Engineer: A tryptophan sits near one end of the binding site on our target, a DinB-like domain-containing protein.

Target sequence: MKPLLFLLLFSLPFQASAQTPTKTAPTLRSILLHQLQTTHNQEEWFVPANVAVAGLTAEQAKWTDGKGNHSVGQLATHLVFWDTRNLEKFEGKPLAKFSSNNDETFNAFDAKQWATTVRQLDEVLTAWEKAVESADEKKLEAWAPTIANISTHNAYHIGQIIYVRKEQGSWNPANGVR

Starting minibinder, our initial template: SMSEEAQELLAQAKRLYRKMKRDAKEDGNGLFPRKDLDDLFDIMLQLDVALAEDAEEDGKVVTAAAVLQ

Computed backbone of the complex, before any changes:
């Protein structure tokens, strides 16, 4: 006679909804892509490049503090140079000649070309994101620490851009991170 | 093994870093000029890129920070 044990087995095991998680786990690729995006055009706990340069006139981009520090235009031009050159290396493309003089990367800034410089910064960061999206896994592993530092370099100079805008009075605090 | 480009960039980074440490000690206020900080960052990033290209060849991933010490 076994009647009572089977009644306890009828306690309702239930049904958890079998809802499949919709989010994929983070990957090396997704982490590196997110870092590039947050220095480009996605908000995080820091300001991306597109916000940092938004609404700035060529005259404001040219401004310096008279103390030997770089202008916003020089900082943005420097980012365009290195992000472009490093992307060309990543993609195995031919490189333009470069003198190894880092000062030239800042002094290439031309205020008459400010709108072009802003567009080029957006385009190169977009191209980096596409390159990380499409790279094979072995190449991504070889470059992972370097791509992380490319994003850090972007954030480093974006911080300087915001400082210069604060010094000249062209930064709206409502655009910042709270 | 490190390429000639990476070896030259490492030598440049070491030279600038030693200059910066010496200048900060001799100046007595411990401050680094902003230009030296920016130049060191940019040399170190260039070294990172050269090491990444080397890693494509030999599969050995190293960072500029690891080889500088």
């Amino acid at each position: 006679m076994k009647p009572l044990l089977f009644l306890l087995l009828f306690s309702l095991p239930f049904q958890a909804s079998a809802q499949t998680p919709t989010k994929t786990a983070p990957t090396l690729r997704s982490i590196l892509l997110h870092q590039l995006q947050t220095t480009h055009n996605q908000e995080e706990w820091f300001v991306p490049a597109n916000v940092a340069v938004a609404g700035l006139t060529a005259e404001q981009a040219k401004w310096t503090d008279g103390k030997g520090n770089h202008s916003v235009g020089q900082l943005a031009t420097h980012l365009v140079f290195w992000d472009t050159r490093n992307l060309e290396k990543f993609e195995g493309k031919p490189l333009a000649k470069f003198s190894s003089n880092n000062d030239e990367t800042f002094n290439a800034f031309d205020a008459k070309q400010w709108a072009t410089t802003v567009r080029q910064l957006d385009e190169v960061l977009t191209a980096w994101e596409k390159a990380v999206e499409s790279a094979d896994e072995k190449k991504l592993e070889a470059w992972a620490p370097t791509i992380a530092n490319i994003s850090t370099h972007n954030a480093y100079h974006i911080g300087q851009i915001i400082y210069v805008r604060k010094e000249q009075g062209s930064w709206n605090p409502a655009n910042g991170v709270r | 093994s490190m390429s000639e480009e990476a070896q030259e960039l490492l030598a440049q980074a070491k030279r600038l870093y030693r200059k910066m440490k010496r200048d900060a000690k001799e100046d007595g206020n411990g401050l680094f000029p902003r230009k030296d900080l920016d130049d060191l960052f940019d040399i170190m990033l260039q070294l990172d890129v050269a090491l990444a290209e080397d890693a494509e060849e030999d599969g050995k991933v190293v960072t500029a920070a690891a080889v500088l010490q």

How do they meet?

Analyst: All structures and outcomes here are computed, with nothing measured in a lab. The binder's second helix runs from the target's Tyr156, past His153, to that tryptophan, Trp143.

Engineer: How does a binder variant with E5V and A55M compare with the template?

Analyst: It is predicted to bind far more weakly. Glu5, on the first helix, forms a salt bridge with target Lys89, and Ala55 rests against target Ala142. Valine removes the charge and methionine may crowd its neighbor, but the variant has no reliable placement to confirm either explanation.

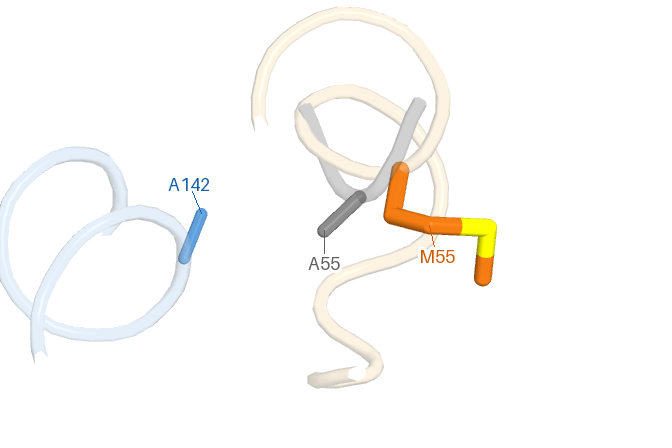
A55M beside target Ala142, with the old side chain gray, the new one orange and the target blue. These views use one predicted model apiece and draw its polar contacts as dashes; only those that persist from model to model count as bonds in the text.

Engineer: Which way would binding move with E53W and V61I?

Analyst: Sharply downward, the predictions say, leaving the complex uncertain. Glu53 pairs with target Lys89 and lies against Trp143, while the binder's loop residue Val61 touches target Pro145. Lost charge or added bulk could be responsible.

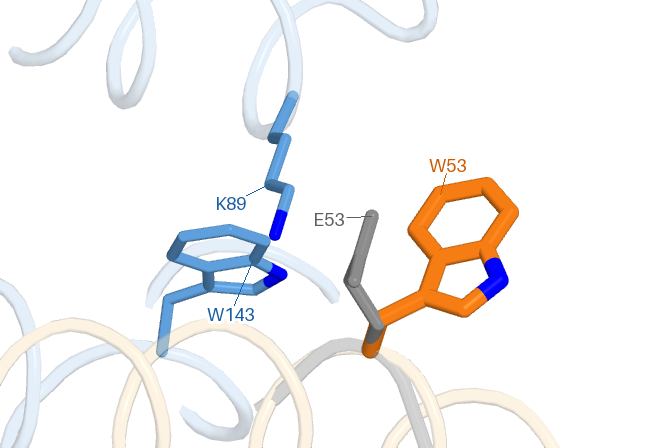
E53W beside target Lys89 and Trp143.

Engineer: What is the expected effect of R34N with A52V?

Analyst: They are expected to diminish binding greatly. Arg34 hydrogen-bonds to target Asn69, whereas asparagine finds no lasting partner. Val52 keeps alanine's contacts with target Trp143 and Thr146 and adds Ala142. Its bulk may displace the helix, since binder Asp48 loses target Thr146 and the binder's Glu53 salt bridge breaks.

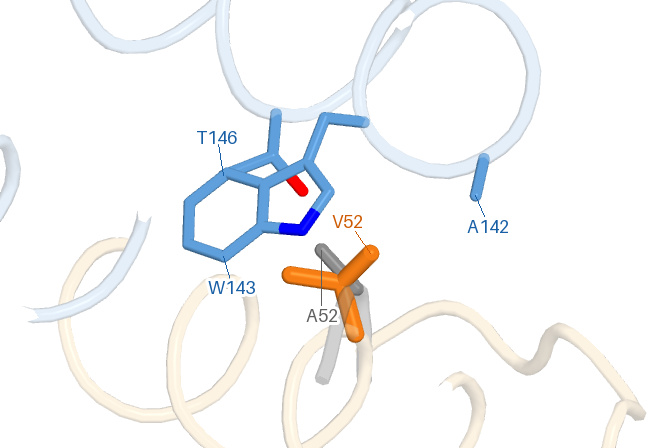
A52V among target Ala142, Trp143 and Thr146.

Engineer: How does the variant with D27N and R34Q compare?

Analyst: It is predicted to bind more tightly and becomes the template. Position 34 trades target Asn69 for a hydrogen bond to Tyr156, which glutamine may reach better than the shorter asparagine. Position 27 has no stable target contact either way, though its mutation could still contribute.

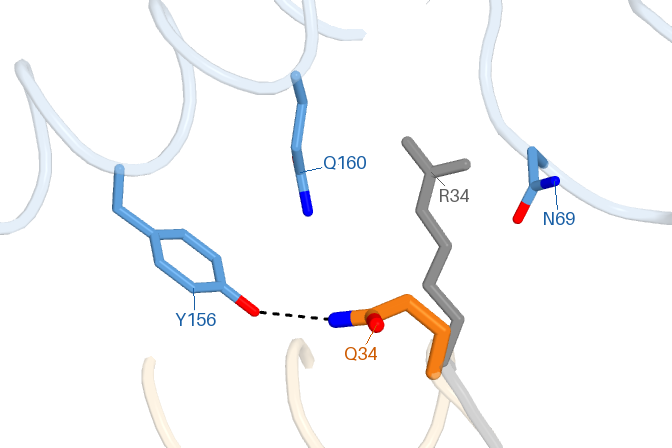
R34Q with target Asn69, Tyr156 and Gln160.

Engineer: If this template acquires D48E and A55P, where does binding go?

Analyst: Far downward in the prediction, with no dependable arrangement. Asp48 hydrogen-bonds with target Thr146 and Asn149, a fit the longer glutamate may upset. Proline, replacing the alanine against target Ala142, probably distorts the binder's helix.

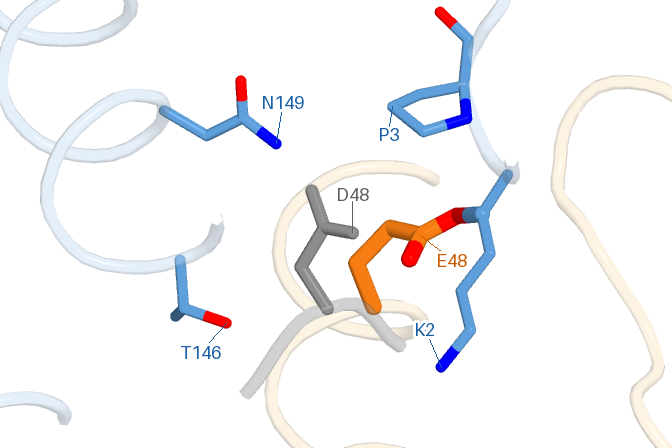
D48E with target Thr146, Asn149, Lys2 and Pro3.

Engineer: What should I expect from F41L and E56G?

Analyst: Expect greatly diminished binding. Phe41 covers target Thr152, His153 and Tyr156, and leucine misses Thr152. Glu56 makes a salt bridge to target Lys139 and a hydrogen bond to Trp143, while glycine only grazes Ala142. Binder Asp39, Glu53 and Ala55 also lose contacts, suggesting a wider shift.

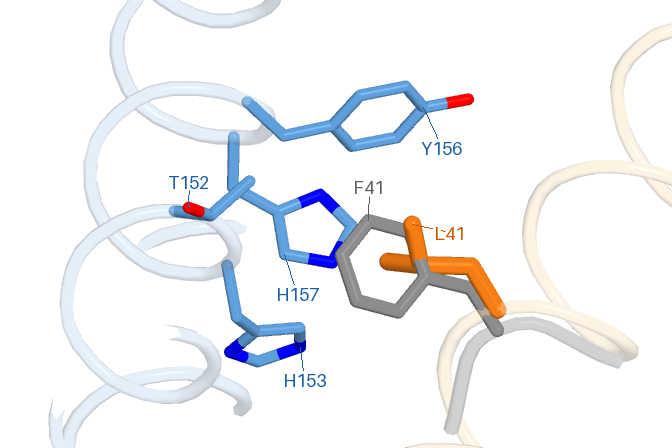
F41L against target Thr152, His153, Tyr156 and His157.

Engineer: How does D48S with V61N bind?

Analyst: Much more weakly than the template, as modelled. Serine still hydrogen-bonds to target Thr146 and Asn149, but binder Asn61 and Thr63 both leave target Pro145. Losing that nonpolar packing is a plausible cause, although neither mutation is isolated.

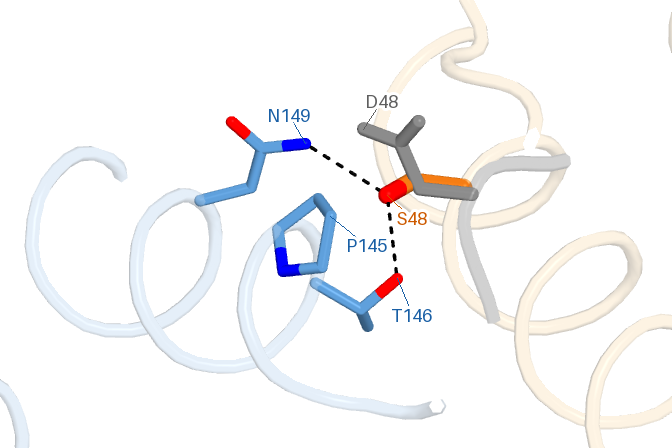
D48S near target Pro145, Thr146 and Asn149.

Engineer: Which direction would E5D and E56F take it?

Analyst: Steeply downward, by prediction, and the binder's position becomes unclear. The shorter Asp5 may fall short of target Lys89, and Phe56 cannot reproduce glutamate's polar bonds to target Lys139 and Trp143.

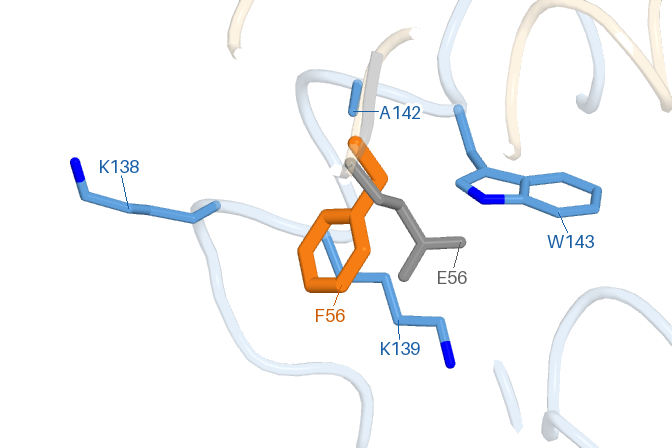
E56F with target Lys138, Lys139, Ala142 and Trp143.

Engineer: And the effect of A52F with E56Q?

Analyst: A large loss is expected, with no trustworthy structure to inspect. Phenylalanine may not fit where Ala52 meets target Trp143. Gln56 can still form hydrogen bonds but lacks the charge that attracts target Lys139.

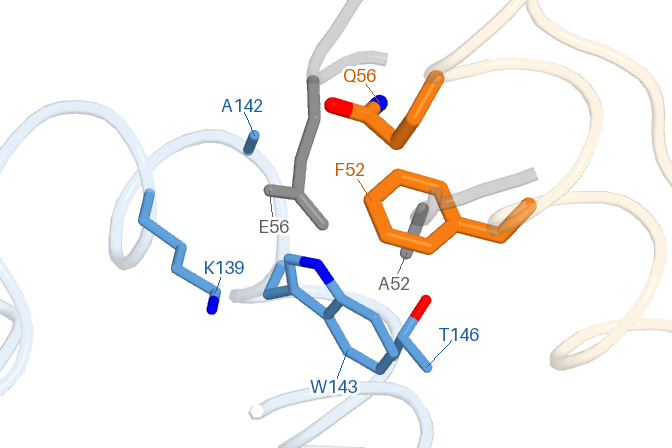
A52F and E56Q with target Lys139, Ala142, Trp143 and Thr146.

Engineer: How does the F41V and V49L variant compare?

Analyst: It is predicted to bind more weakly. Val41 retains only target Tyr156, probably being too small to span the ring's patch. Leu49 keeps valine's contacts with target Asn86, Lys89, Trp143 and Thr146, though binder Glu53 slips off that tryptophan.

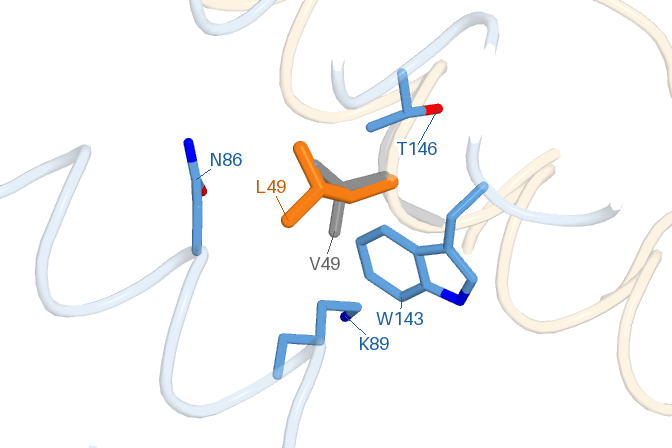
V49L among target Asn86, Lys89, Trp143 and Thr146.

Engineer: Where would F41K and V61S move binding?

Analyst: Far downward, as computed. Lys41 touches only target His153, giving up Thr152 and Tyr156. Ser61 merely brushes target Glu141, Ala142 and Pro145. Both mutations put polar groups where hydrophobic packing seems useful.

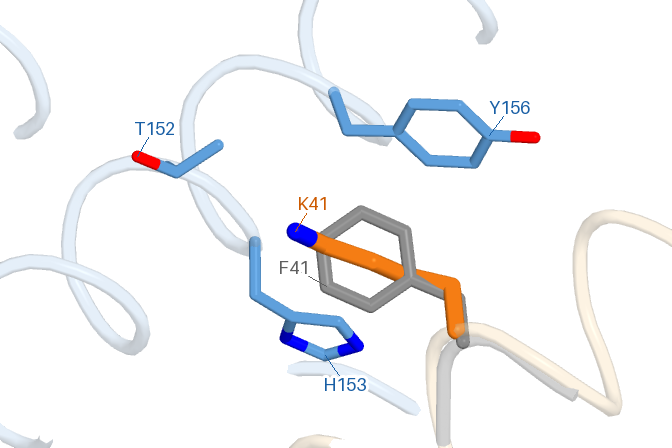
F41K against target Thr152, His153 and Tyr156.

Engineer: What is expected of L45F with D48Q?

Analyst: They are expected to weaken binding greatly. Phe45 meets target Asn149, Ile150 and His153, just as leucine does. Gln48 keeps target Thr146 and adds Pro145, but loses the hydrogen bond to Asn149. Crowding is possible, though the contacts don't fully explain so large a drop.

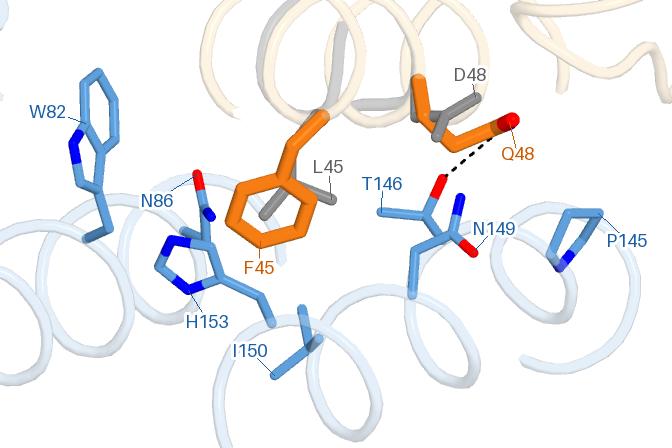
L45F and D48Q with target residues including Pro145, Thr146, Asn149, Ile150 and His153.

Engineer: How does D39L with E53H compare?

Analyst: Predicted binding is far weaker, and no clear pose emerges. Leucine cannot make Asp39's hydrogen bond to target Asn102, and histidine lacks the negative charge that Glu53 offers target Lys89. Either loss could matter.

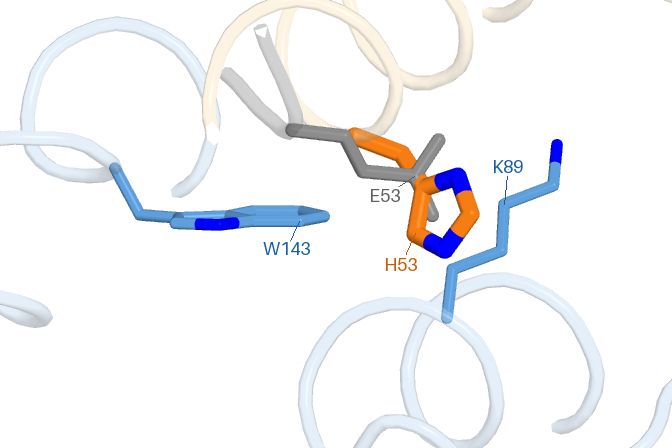
E53H beside target Lys89 and Trp143.

Engineer: Which way does it go with V62T and L68F?

Analyst: Upward, in the prediction, so both mutations join the template. Val62 has no lasting target contact, and threonine only skims target Pro145. Position 68, on the third helix, has no steady partner before or after. The contacts leave this gain unexplained.

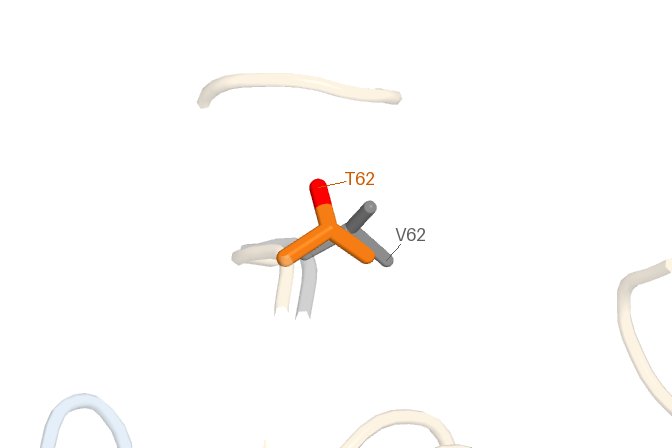
V62T, with no target residue near enough to draw.

Engineer: What effect should D39N and D42I have?

Analyst: They are expected to have about no effect, so the template stays. Asn39 keeps the hydrogen bond to target Asn102 and removes a like charge near Asp103. Asp42 hydrogen-bonds to target His78, Asn102 and His153, whereas isoleucine packs against them and Trp82. Binder Glu53 also loses touch with target Trp143. Gains and losses may cancel.

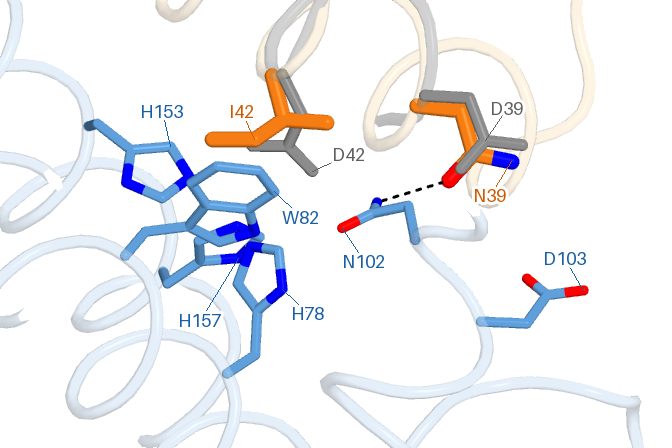
D42I and D39N with target His78, Trp82, Asn102, Asp103, His153 and His157.

Engineer: How does A55G with E56I bind?

Analyst: Far more weakly than the template, as modelled. Gly55 loses target Ala142 and may loosen the helix. Ile56 only grazes that same alanine, giving up glutamate's bonds to target Lys139 and Trp143.

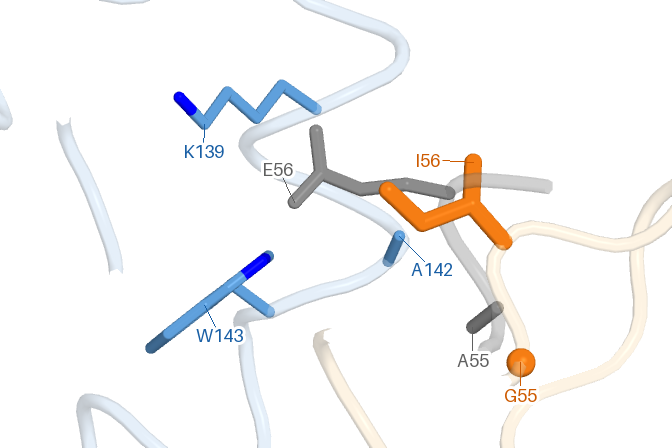
E56I and A55G with target Lys139, Ala142 and Trp143.

Engineer: Which design is best overall?

Analyst: The one carrying D27N, R34Q, V62T and L68F, which is predicted to bind more tightly than the start.

Its sequence: SMSEEAQELLAQAKRLYRKMKRDAKENGNGLFPQKDLDDLFDIMLQLDVALAEDAEEDGKVTTAAAVFQ

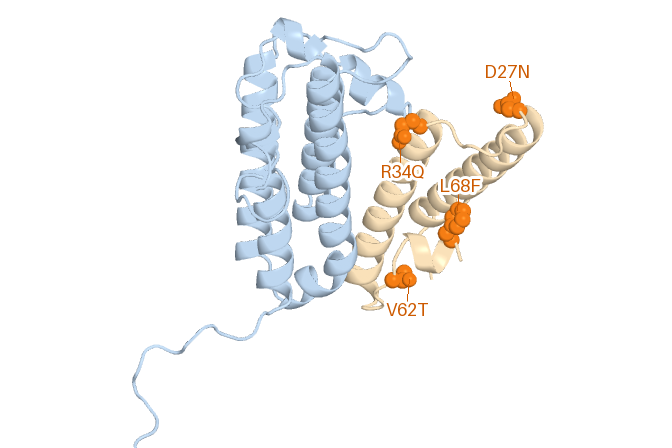
The final complex, with the target pale blue, the binder pale orange and the side chains changed from the start as orange spheres.

Engineer: So what does this target want from a binder?

Analyst: The predictions favor a helix with a hydrophobic middle: an aromatic ring at 41 across target Thr152, His153 and Tyr156, leucine at 45 and valine at 49. Small alanines at 52 and 55 suit the close approach to target Trp143 and Ala142, and the loop's Val61 and Thr63 cover target Pro145.

Around that core, they favor glutamates at 5 and 53 for target Lys89, and at 56 for target Lys139 and Trp143. Binder Gln34 and Asp38 hydrogen-bond to target Tyr156, and binder Asp48 to target Asn149. Position 42 accepts aspartate or, at least alongside Asn39, isoleucine.

They disfavor enlarging the alanines, putting proline or glycine in the helix, replacing Phe41 or those glutamates, and making position 61 polar. Since the mutations all come in pairs, each single-position preference remains an inference.